The binder covers a patch of bacterial diaminopimelate epimerase formed by the end of a helix, the loop that follows it, and a neighbouring strand and turn. The binder itself is a 75-residue minibinder with three helices.

Target sequence: MIKFTKMSASGNDFVVIDNREKQILDTGSWMLDFVRKVCKRKMGIGADGVLLIESSSKADFKMRVFNPDGGEVEMCGNGARCVALYESKVSLGDLESPRDERQGPPKDKPTGQAKSKVQGRNPKPETRNPKLKIETRAGILEAEVASGDRVKIKMGEPTDTRLNFNLLVDNKEYKVHSINTGVPHVVLFTEDLEKAKVKEIGKKIRYHQKFAPAGTNVNFIKVRDKDSLDIRTYERGVEDETLACGTGACASAIVSHLLGRTKSPTKMYTKSGSILTIYFDSSDAKITNLYLEGDAEIIYQGELV

Starting binder sequence: KEPYNVYELNKIVEPLMILYKRLKKTDDPEERRRIKEEMRRLLEEYIEEKSKYEPDEEEEEENETVIRYFRKVIQ

Predicted structure:
Amino acid sequence: MIKFTKMSASGNDFVVIDNREKQILDTGSWMLDFVRKVCKRKMGIGADGVLLIESSSKADFKMRVFNPDGGEVEMCGNGARCVALYESKVSLGDLESPRDERQGPPKDKPTGQAKSKVQGRNPKPETRNPKLKIETRAGILEAEVASGDRVKIKMGEPTDTRLNFNLLVDNKEYKVHSINTGVPHVVLFTEDLEKAKVKEIGKKIRYHQKFAPAGTNVNFIKVRDKDSLDIRTYERGVEDETLACGTGACASAIVSHLLGRTKSPTKMYTKSGSILTIYFDSSDAKITNLYLEGDAEIIYQGELV
Amino acid sequence: KEPYNVYELNKIVEPLMILYKRLKKTDDPEERRRIKEEMRRLLEEYIEEKSKYEPDEEEEEENETVIRYFRKVIQ
Repeated sequence: MIKFTKMSASGNDFVVIDNREKQILDTGSWMLDFVRKVCKRKMGIGADGVLLIESSSKADFKMRVFNPDGGEVEMCGNGARCVALYESKVSLGDLESPRDERQGPPKDKPTGQAKSKVQGRNPKPETRNPKLKIETRAGILEAEVASGDRVKIKMGEPTDTRLNFNLLVDNKEYKVHSINTGVPHVVLFTEDLEKAKVKEIGKKIRYHQKFAPAGTNVNFIKVRDKDSLDIRTYERGVEDETLACGTGACASAIVSHLLGRTKSPTKMYTKSGSILTIYFDSSDAKITNLYLEGDAEIIYQGELV
Repeated sequence: KEPYNVYELNKIVEPLMILYKRLKKTDDPEERRRIKEEMRRLLEEYIEEKSKYEPDEEEEEENETVIRYFRKVIQ
């Protein structure tokens, strides 16, 4: 029996397995087959990936991320928000974990059981959760769970900013901007985002020789007002439009700010229907204290037989 | 002779970028050699395609930068 929590963030769903009490003994090929089976829609639980929570000597816990094909990847921002929310809920006593069952006698489960129901209905007053440090293969992430199940992830400072240059695509010039928010991003403004040819034009920019050899992600944005943008992203690596891209939202908010069109904090309205909020400080065109805030949700808990 | 057409050049750059990604993911010497050989072939095709056009100064600098990047990768 393997206990799991089904979670979602910005249109990505995950099977989260708290493995600090060794529910799974990772044997390589077994883990690959297990992840493939679990992620398979209709035949397994169905998910975009598996997130494994492990003990860490460097951080509050370690997250391992597995794609549906069973391959382990270095990091996933949507996954990071999910595990941060999971740990926050466990720490507040709002969610049971296998670790809690091992830490001591059952919480307030005396023979007079009715009172434990009352405590479950009346959780402690909301308090600011401490910052969490999450070890990943890509390094240690800092996360903070805010009220309303929003999670802030600290992002690296942007690099390689270039504004207001022209790109020739299909004999049409596009005014574009580029910036690196951990990965390369192109940002361009459009007046009609709904009719933008994100997949067609995004692919051509993604593979444009100006961004050789690694290519770029491509963000199409429209200014809503002084503190919000609509965004659609063609994502390198996925090679298609995605519902939400965190580093793309960061790139777009920063570029829009540097062009004088919006200010921090910036709300990013994504195709997922969720809002990502980008926080940063700006002084003399230097961007510091960059945070990505987004949704996370616990959908259900279950056990694999 | 022909009007400058970066789209036709980008059709060659796309497989070059795909092979670049594969090259970074493998340590197998035989696979690396095969990938580099195909990249050399594509880069020669790029140079031939480029010769069909009369680019301006900025376009020519961009094309030379592409050639320099992939030559470095292939070595």

All structures and outcomes here are computed from a structural model, so they are plausible predictions that no measurement has confirmed. Each candidate makes a substitution in the baseline, the best binder so far, and is compared with it.

## Candidate 1: M17A

What happens when Met17, in the binder's first helix, becomes alanine?

Prediction: M17A is a large predicted loss. Met17 lies against target Tyr207, Ala212, Pro213 and Gly215, and with alanine the binder cannot be placed reliably. A methyl group is probably too short to span this largely nonpolar surface.

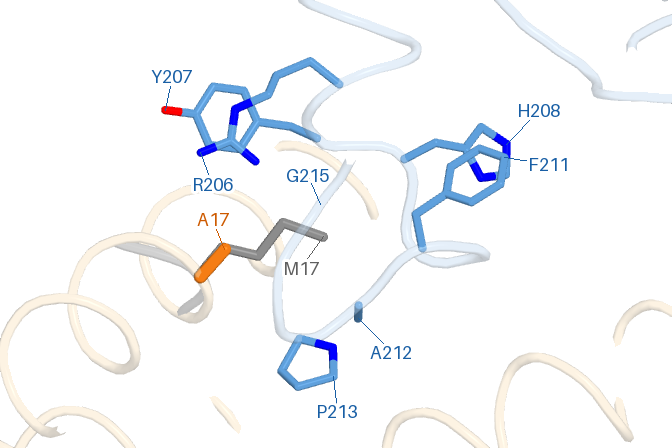
M17A is overlaid on the baseline pose, with the old side chain gray, the new one orange, and target residues including Tyr207, Ala212, Pro213 and Gly215 blue. The close-ups each come from a single predicted structure, whose polar contacts are dashed; the description keeps to bonds found in a majority of the models.

## Candidate 2: I18L

How does the binder fare with leucine in place of the adjacent Ile18?

Prediction: I18L scores far below the baseline. Ile18 rests on target Tyr207, whereas the leucine variant has no dependable binding mode. The two side chains are equal in size and both hydrophobic, so the position of the branch may matter against this ring.

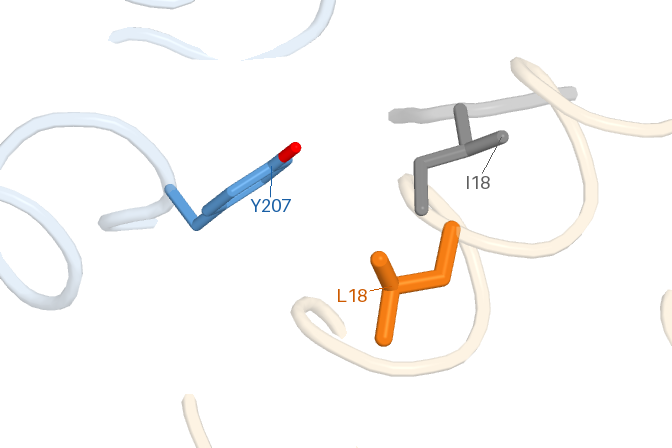
I18L is shown with target Tyr207.

## Candidate 3: N63T

What follows from changing Asn63, in the binder's third helix, to threonine?

Prediction: N63T is predicted to be beneficial and becomes the baseline. Asn63 hydrogen-bonds to target Gln209, which threonine only grazes. Binder Tyr46 and Glu62 also bond to that glutamine, so the lost bond may be dispensable, although this does not explain the gain.

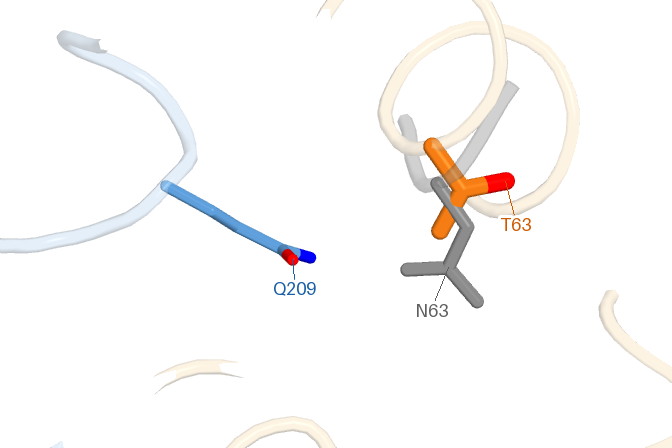
N63T is shown with target Gln209.

## Candidate 4: E59Q

What is the effect of replacing Glu59, also in the third helix, with uncharged glutamine?

Prediction: E59Q is predicted to be strongly deleterious. Glu59 has no persistent contact with the target, yet the variant's placement becomes uncertain. The charge may matter within the binder, but the interface offers no explanation.

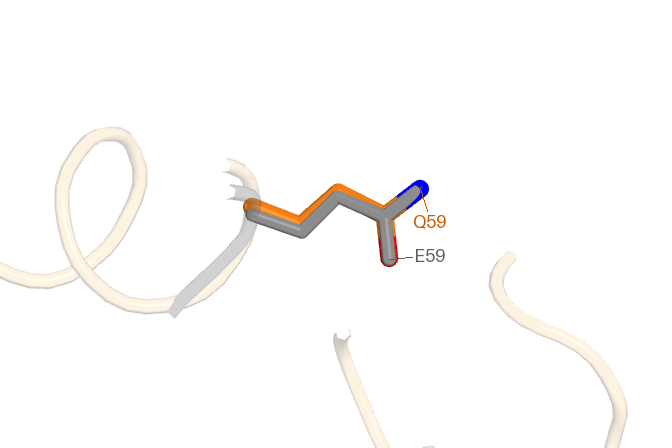
E59Q is overlaid on the baseline pose, with no target residue near enough to draw.

## Candidate 5: Y69E

How does glutamate compare with Tyr69, late in the binder's third helix?

Prediction: The Y69E variant is predicted to bind much more weakly. Tyr69 covers target Ala212 and Pro213, and no convincing complex emerges with glutamate. A carboxylate is probably a poor replacement for an aromatic ring against these nonpolar residues.

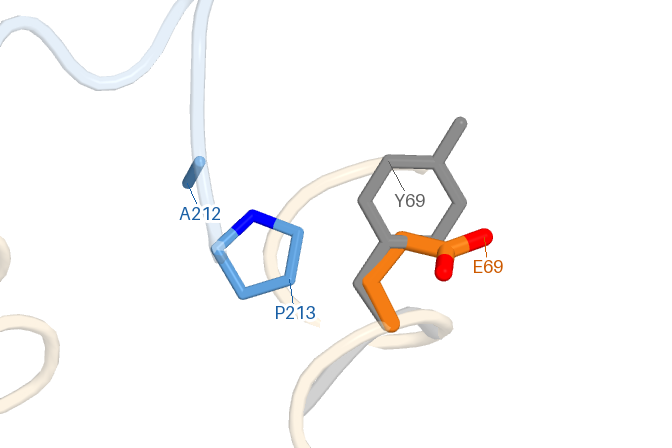
Y69E is overlaid on the baseline pose beside target Ala212 and Pro213.

## Candidate 6: E2L

What happens when Glu2, in the binder's opening loop, becomes leucine?

Prediction: E2L brings a predicted gain and joins N63T in the baseline. Neither side chain stays in contact with the target. Elsewhere, binder Met17 regains its contact with target Gly215, so the benefit may be indirect.

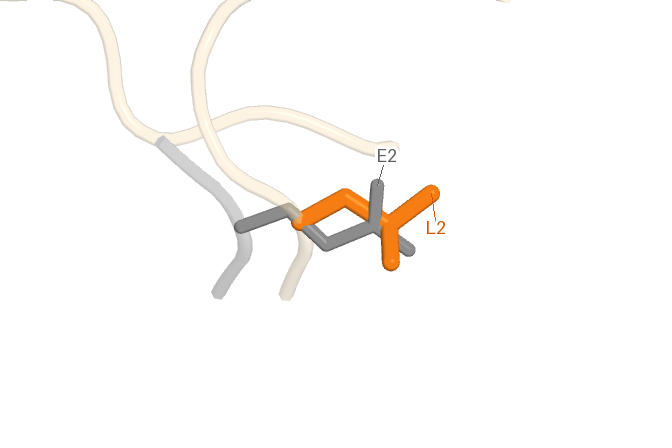
E2L is shown with no target residue close enough to draw.

## Candidate 7: N10S

What does serine do in place of Asn10, in the binder's first helix?

Prediction: N10S scores far below the baseline. Serine keeps the hydrogen bond to the backbone of target Gln209 but loses asparagine's packing against target His208. Binder Tyr4, Met17 and Tyr20 also lose contact with target Gln209, Gly215 and Pro213, respectively. New contacts, including a salt bridge from binder Lys21 to target Glu239, do not compensate. The longer asparagine may help set how the helix sits.

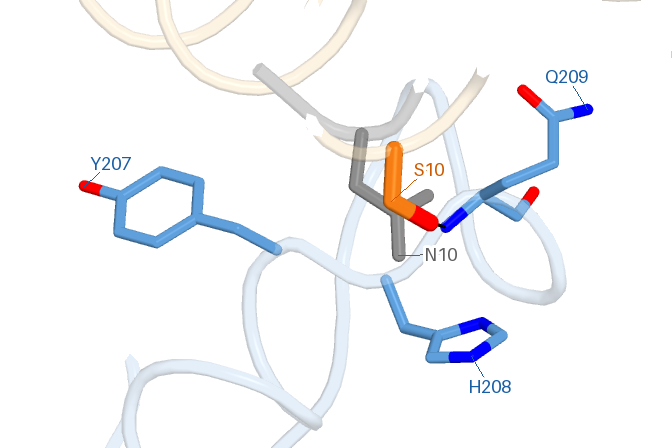
N10S is shown with target Tyr207, His208 and Gln209.

## Candidate 8: P55M

How does the design respond to methionine at Pro55, between the binder's second and third helices?

Prediction: A large predicted loss follows from P55M. Pro55 makes no lasting target contact, so the interface does not explain why the variant lacks a reliable placement. Proline's rigidity may help shape the connecting loop.

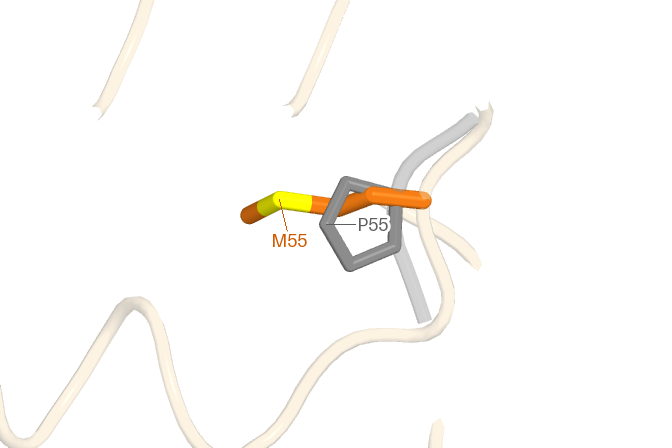
P55M is overlaid on the baseline pose, with no target residue within drawing range.

## Candidate 9: V6P

What results from putting proline at Val6, near the start of the binder's first helix?

Prediction: V6P is predicted to be highly deleterious. Valine touches both Leu168 and Gln209 of the target, while proline keeps only Leu168. A salt bridge appears between binder Glu58 and target Arg162 without rescuing the design. Valine's value may lie in bridging the target's strand and loop, and proline may also alter the backbone.

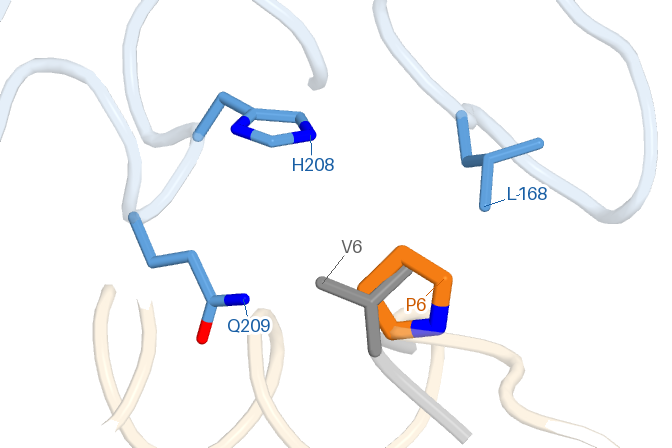
V6P is shown with target Leu168, His208 and Gln209.

## Candidate 10: Y69E

How does Y69E fare now that the baseline also carries E2L?

Prediction: Y69E again scores far below the baseline. Here the binder's tyrosine leans on target Pro213, and glutamate once more leaves the complex poorly defined. The repeat supports a preference for nonpolar packing at this position.

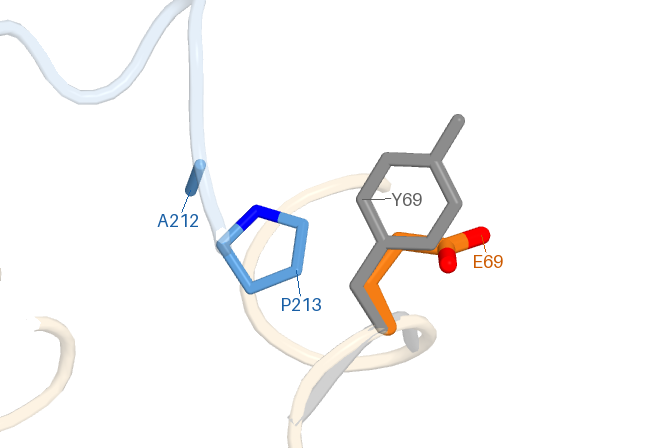
Y69E is overlaid on the current baseline pose, next to target Ala212 and Pro213.

## Candidate 11: M17N

What happens with asparagine at binder Met17?

Prediction: With M17N, the binder is predicted to bind far more weakly. Methionine reaches across target Tyr207, Ala212, Pro213 and Gly215, whereas the asparagine variant cannot be positioned with confidence. Together with alanine, this suggests a need for a long, nonpolar side chain.

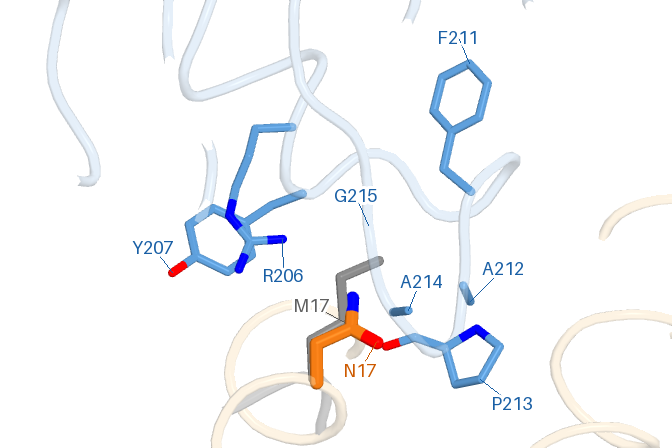
M17N is overlaid on the baseline pose among target residues including Tyr207, Ala212, Pro213 and Gly215.

## Candidate 12: Y4K

What is the effect of lysine at Tyr4, in the binder's opening loop?

Prediction: Y4K is a large predicted loss. In the baseline, Tyr4 hydrogen-bonds to target Gln209, and with lysine no trustworthy arrangement is found. A flexible, charged chain probably cannot present a bonding group as the rigid ring does.

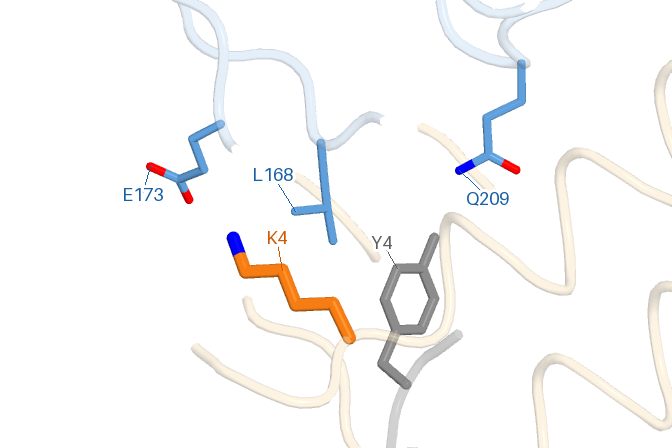
Y4K is shown with target Leu168, Glu173 and Gln209.

## Candidate 13: Y7D

How does aspartate compare with Tyr7, in the binder's first helix?

Prediction: The Y7D variant is predicted to bind much more tightly, and the baseline becomes E2L/Y7D/N63T. Tyrosine only brushes target Asp170, while aspartate hydrogen-bonds to its backbone. This puts two negative charges close together, but the new bond apparently outweighs the repulsion, perhaps by fastening the helix to the target's turn.

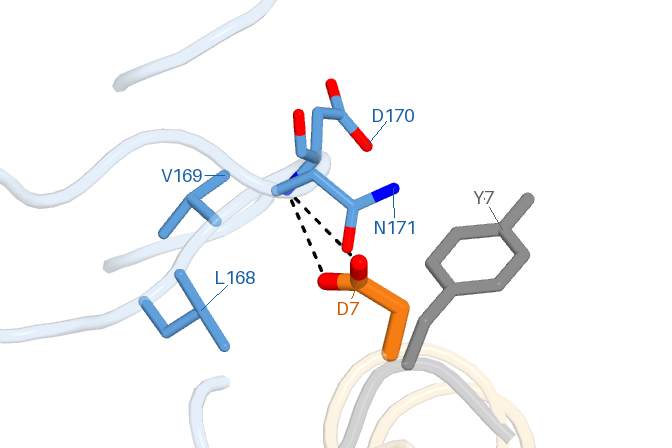
Y7D is shown with target Leu168, Val169, Asp170 and Asn171.

## Candidate 14: Y20P

What follows when Tyr20, further along the same helix, becomes proline?

Prediction: Y20P is predicted to be deleterious. Tyrosine sits against target Pro213 and Ala214, and proline keeps neither contact. Binder Tyr4 and Val6 also let go of target Gln209, and binder Asp7 loses its bond to target Asp170. Binder Lys21, Lys50 and Glu58 make new polar contacts that do not offset this. Proline may distort the helix, which would account for such distant changes.

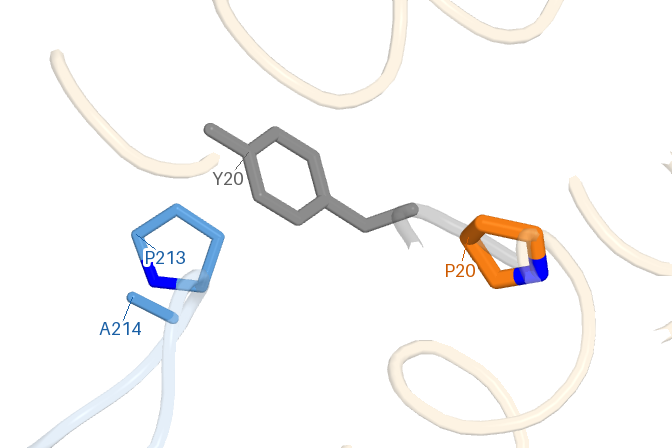
Y20P is shown with target Pro213 and Ala214.

## Candidate 15: V13T

What does threonine do in place of Val13, midway along the binder's first helix?

Prediction: V13T scores below the baseline. Threonine keeps valine's packing against target Gln209 and adds a hydrogen bond to the backbone of target Tyr207, but binder Met17 loses touch with target Gly215. The added bond may not repay the cost of taking a hydroxyl out of water.

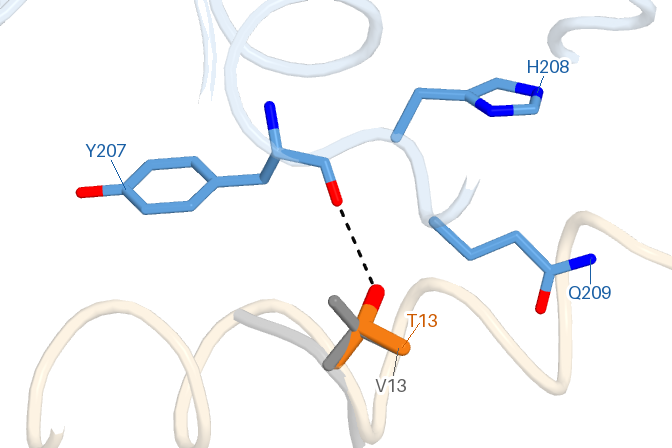
V13T is shown with target Tyr207, His208 and Gln209.

## What the target wants

The best design is E2L/Y7D/N63T, a large predicted gain over the start, with a confidently modelled interface.

Final binder sequence: KLPYNVDELNKIVEPLMILYKRLKKTDDPEERRRIKEEMRRLLEEYIEEKSKYEPDEEEEEETETVIRYFRKVIQ

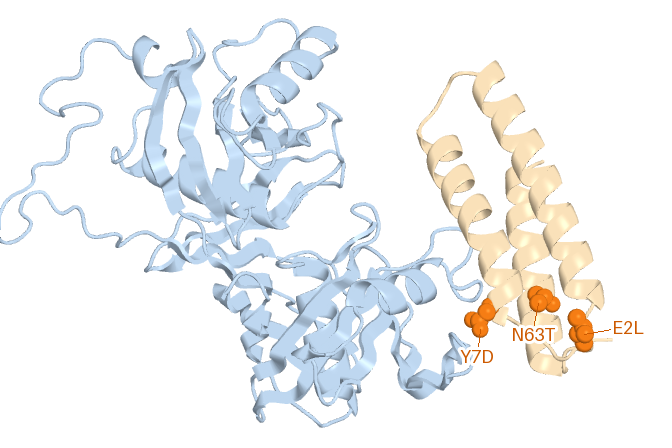
The final complex is shown with the target pale blue, the binder pale orange and the side chains of E2L/Y7D/N63T as orange spheres.

The predictions favor nonpolar cover for the target's surface from Tyr207 to Gly215: a long Met17, a β-branched Ile18 and aromatic rings at binder positions 20 and 69. Around target Gln209, they favor valines at binder positions 6 and 13, with hydrogen bonds from Tyr4 and Asn10. The largest gain comes from binder Asp7, which bonds to the backbone of target Asp170. Binder Glu14 and Glu62 form salt bridges with target Lys203 and Lys210, and binder Tyr46, Val66 and Phe70 complete the interface, though none of these five is tested.

The predictions also favor Leu2 and Thr63 and the retention of Pro55 and Glu59 in the binder, despite their having little or no target contact. They disfavor shortening the packing side chains, making them polar, or placing proline at contact positions in the first helix, even when a new hydrogen bond or salt bridge appears in exchange.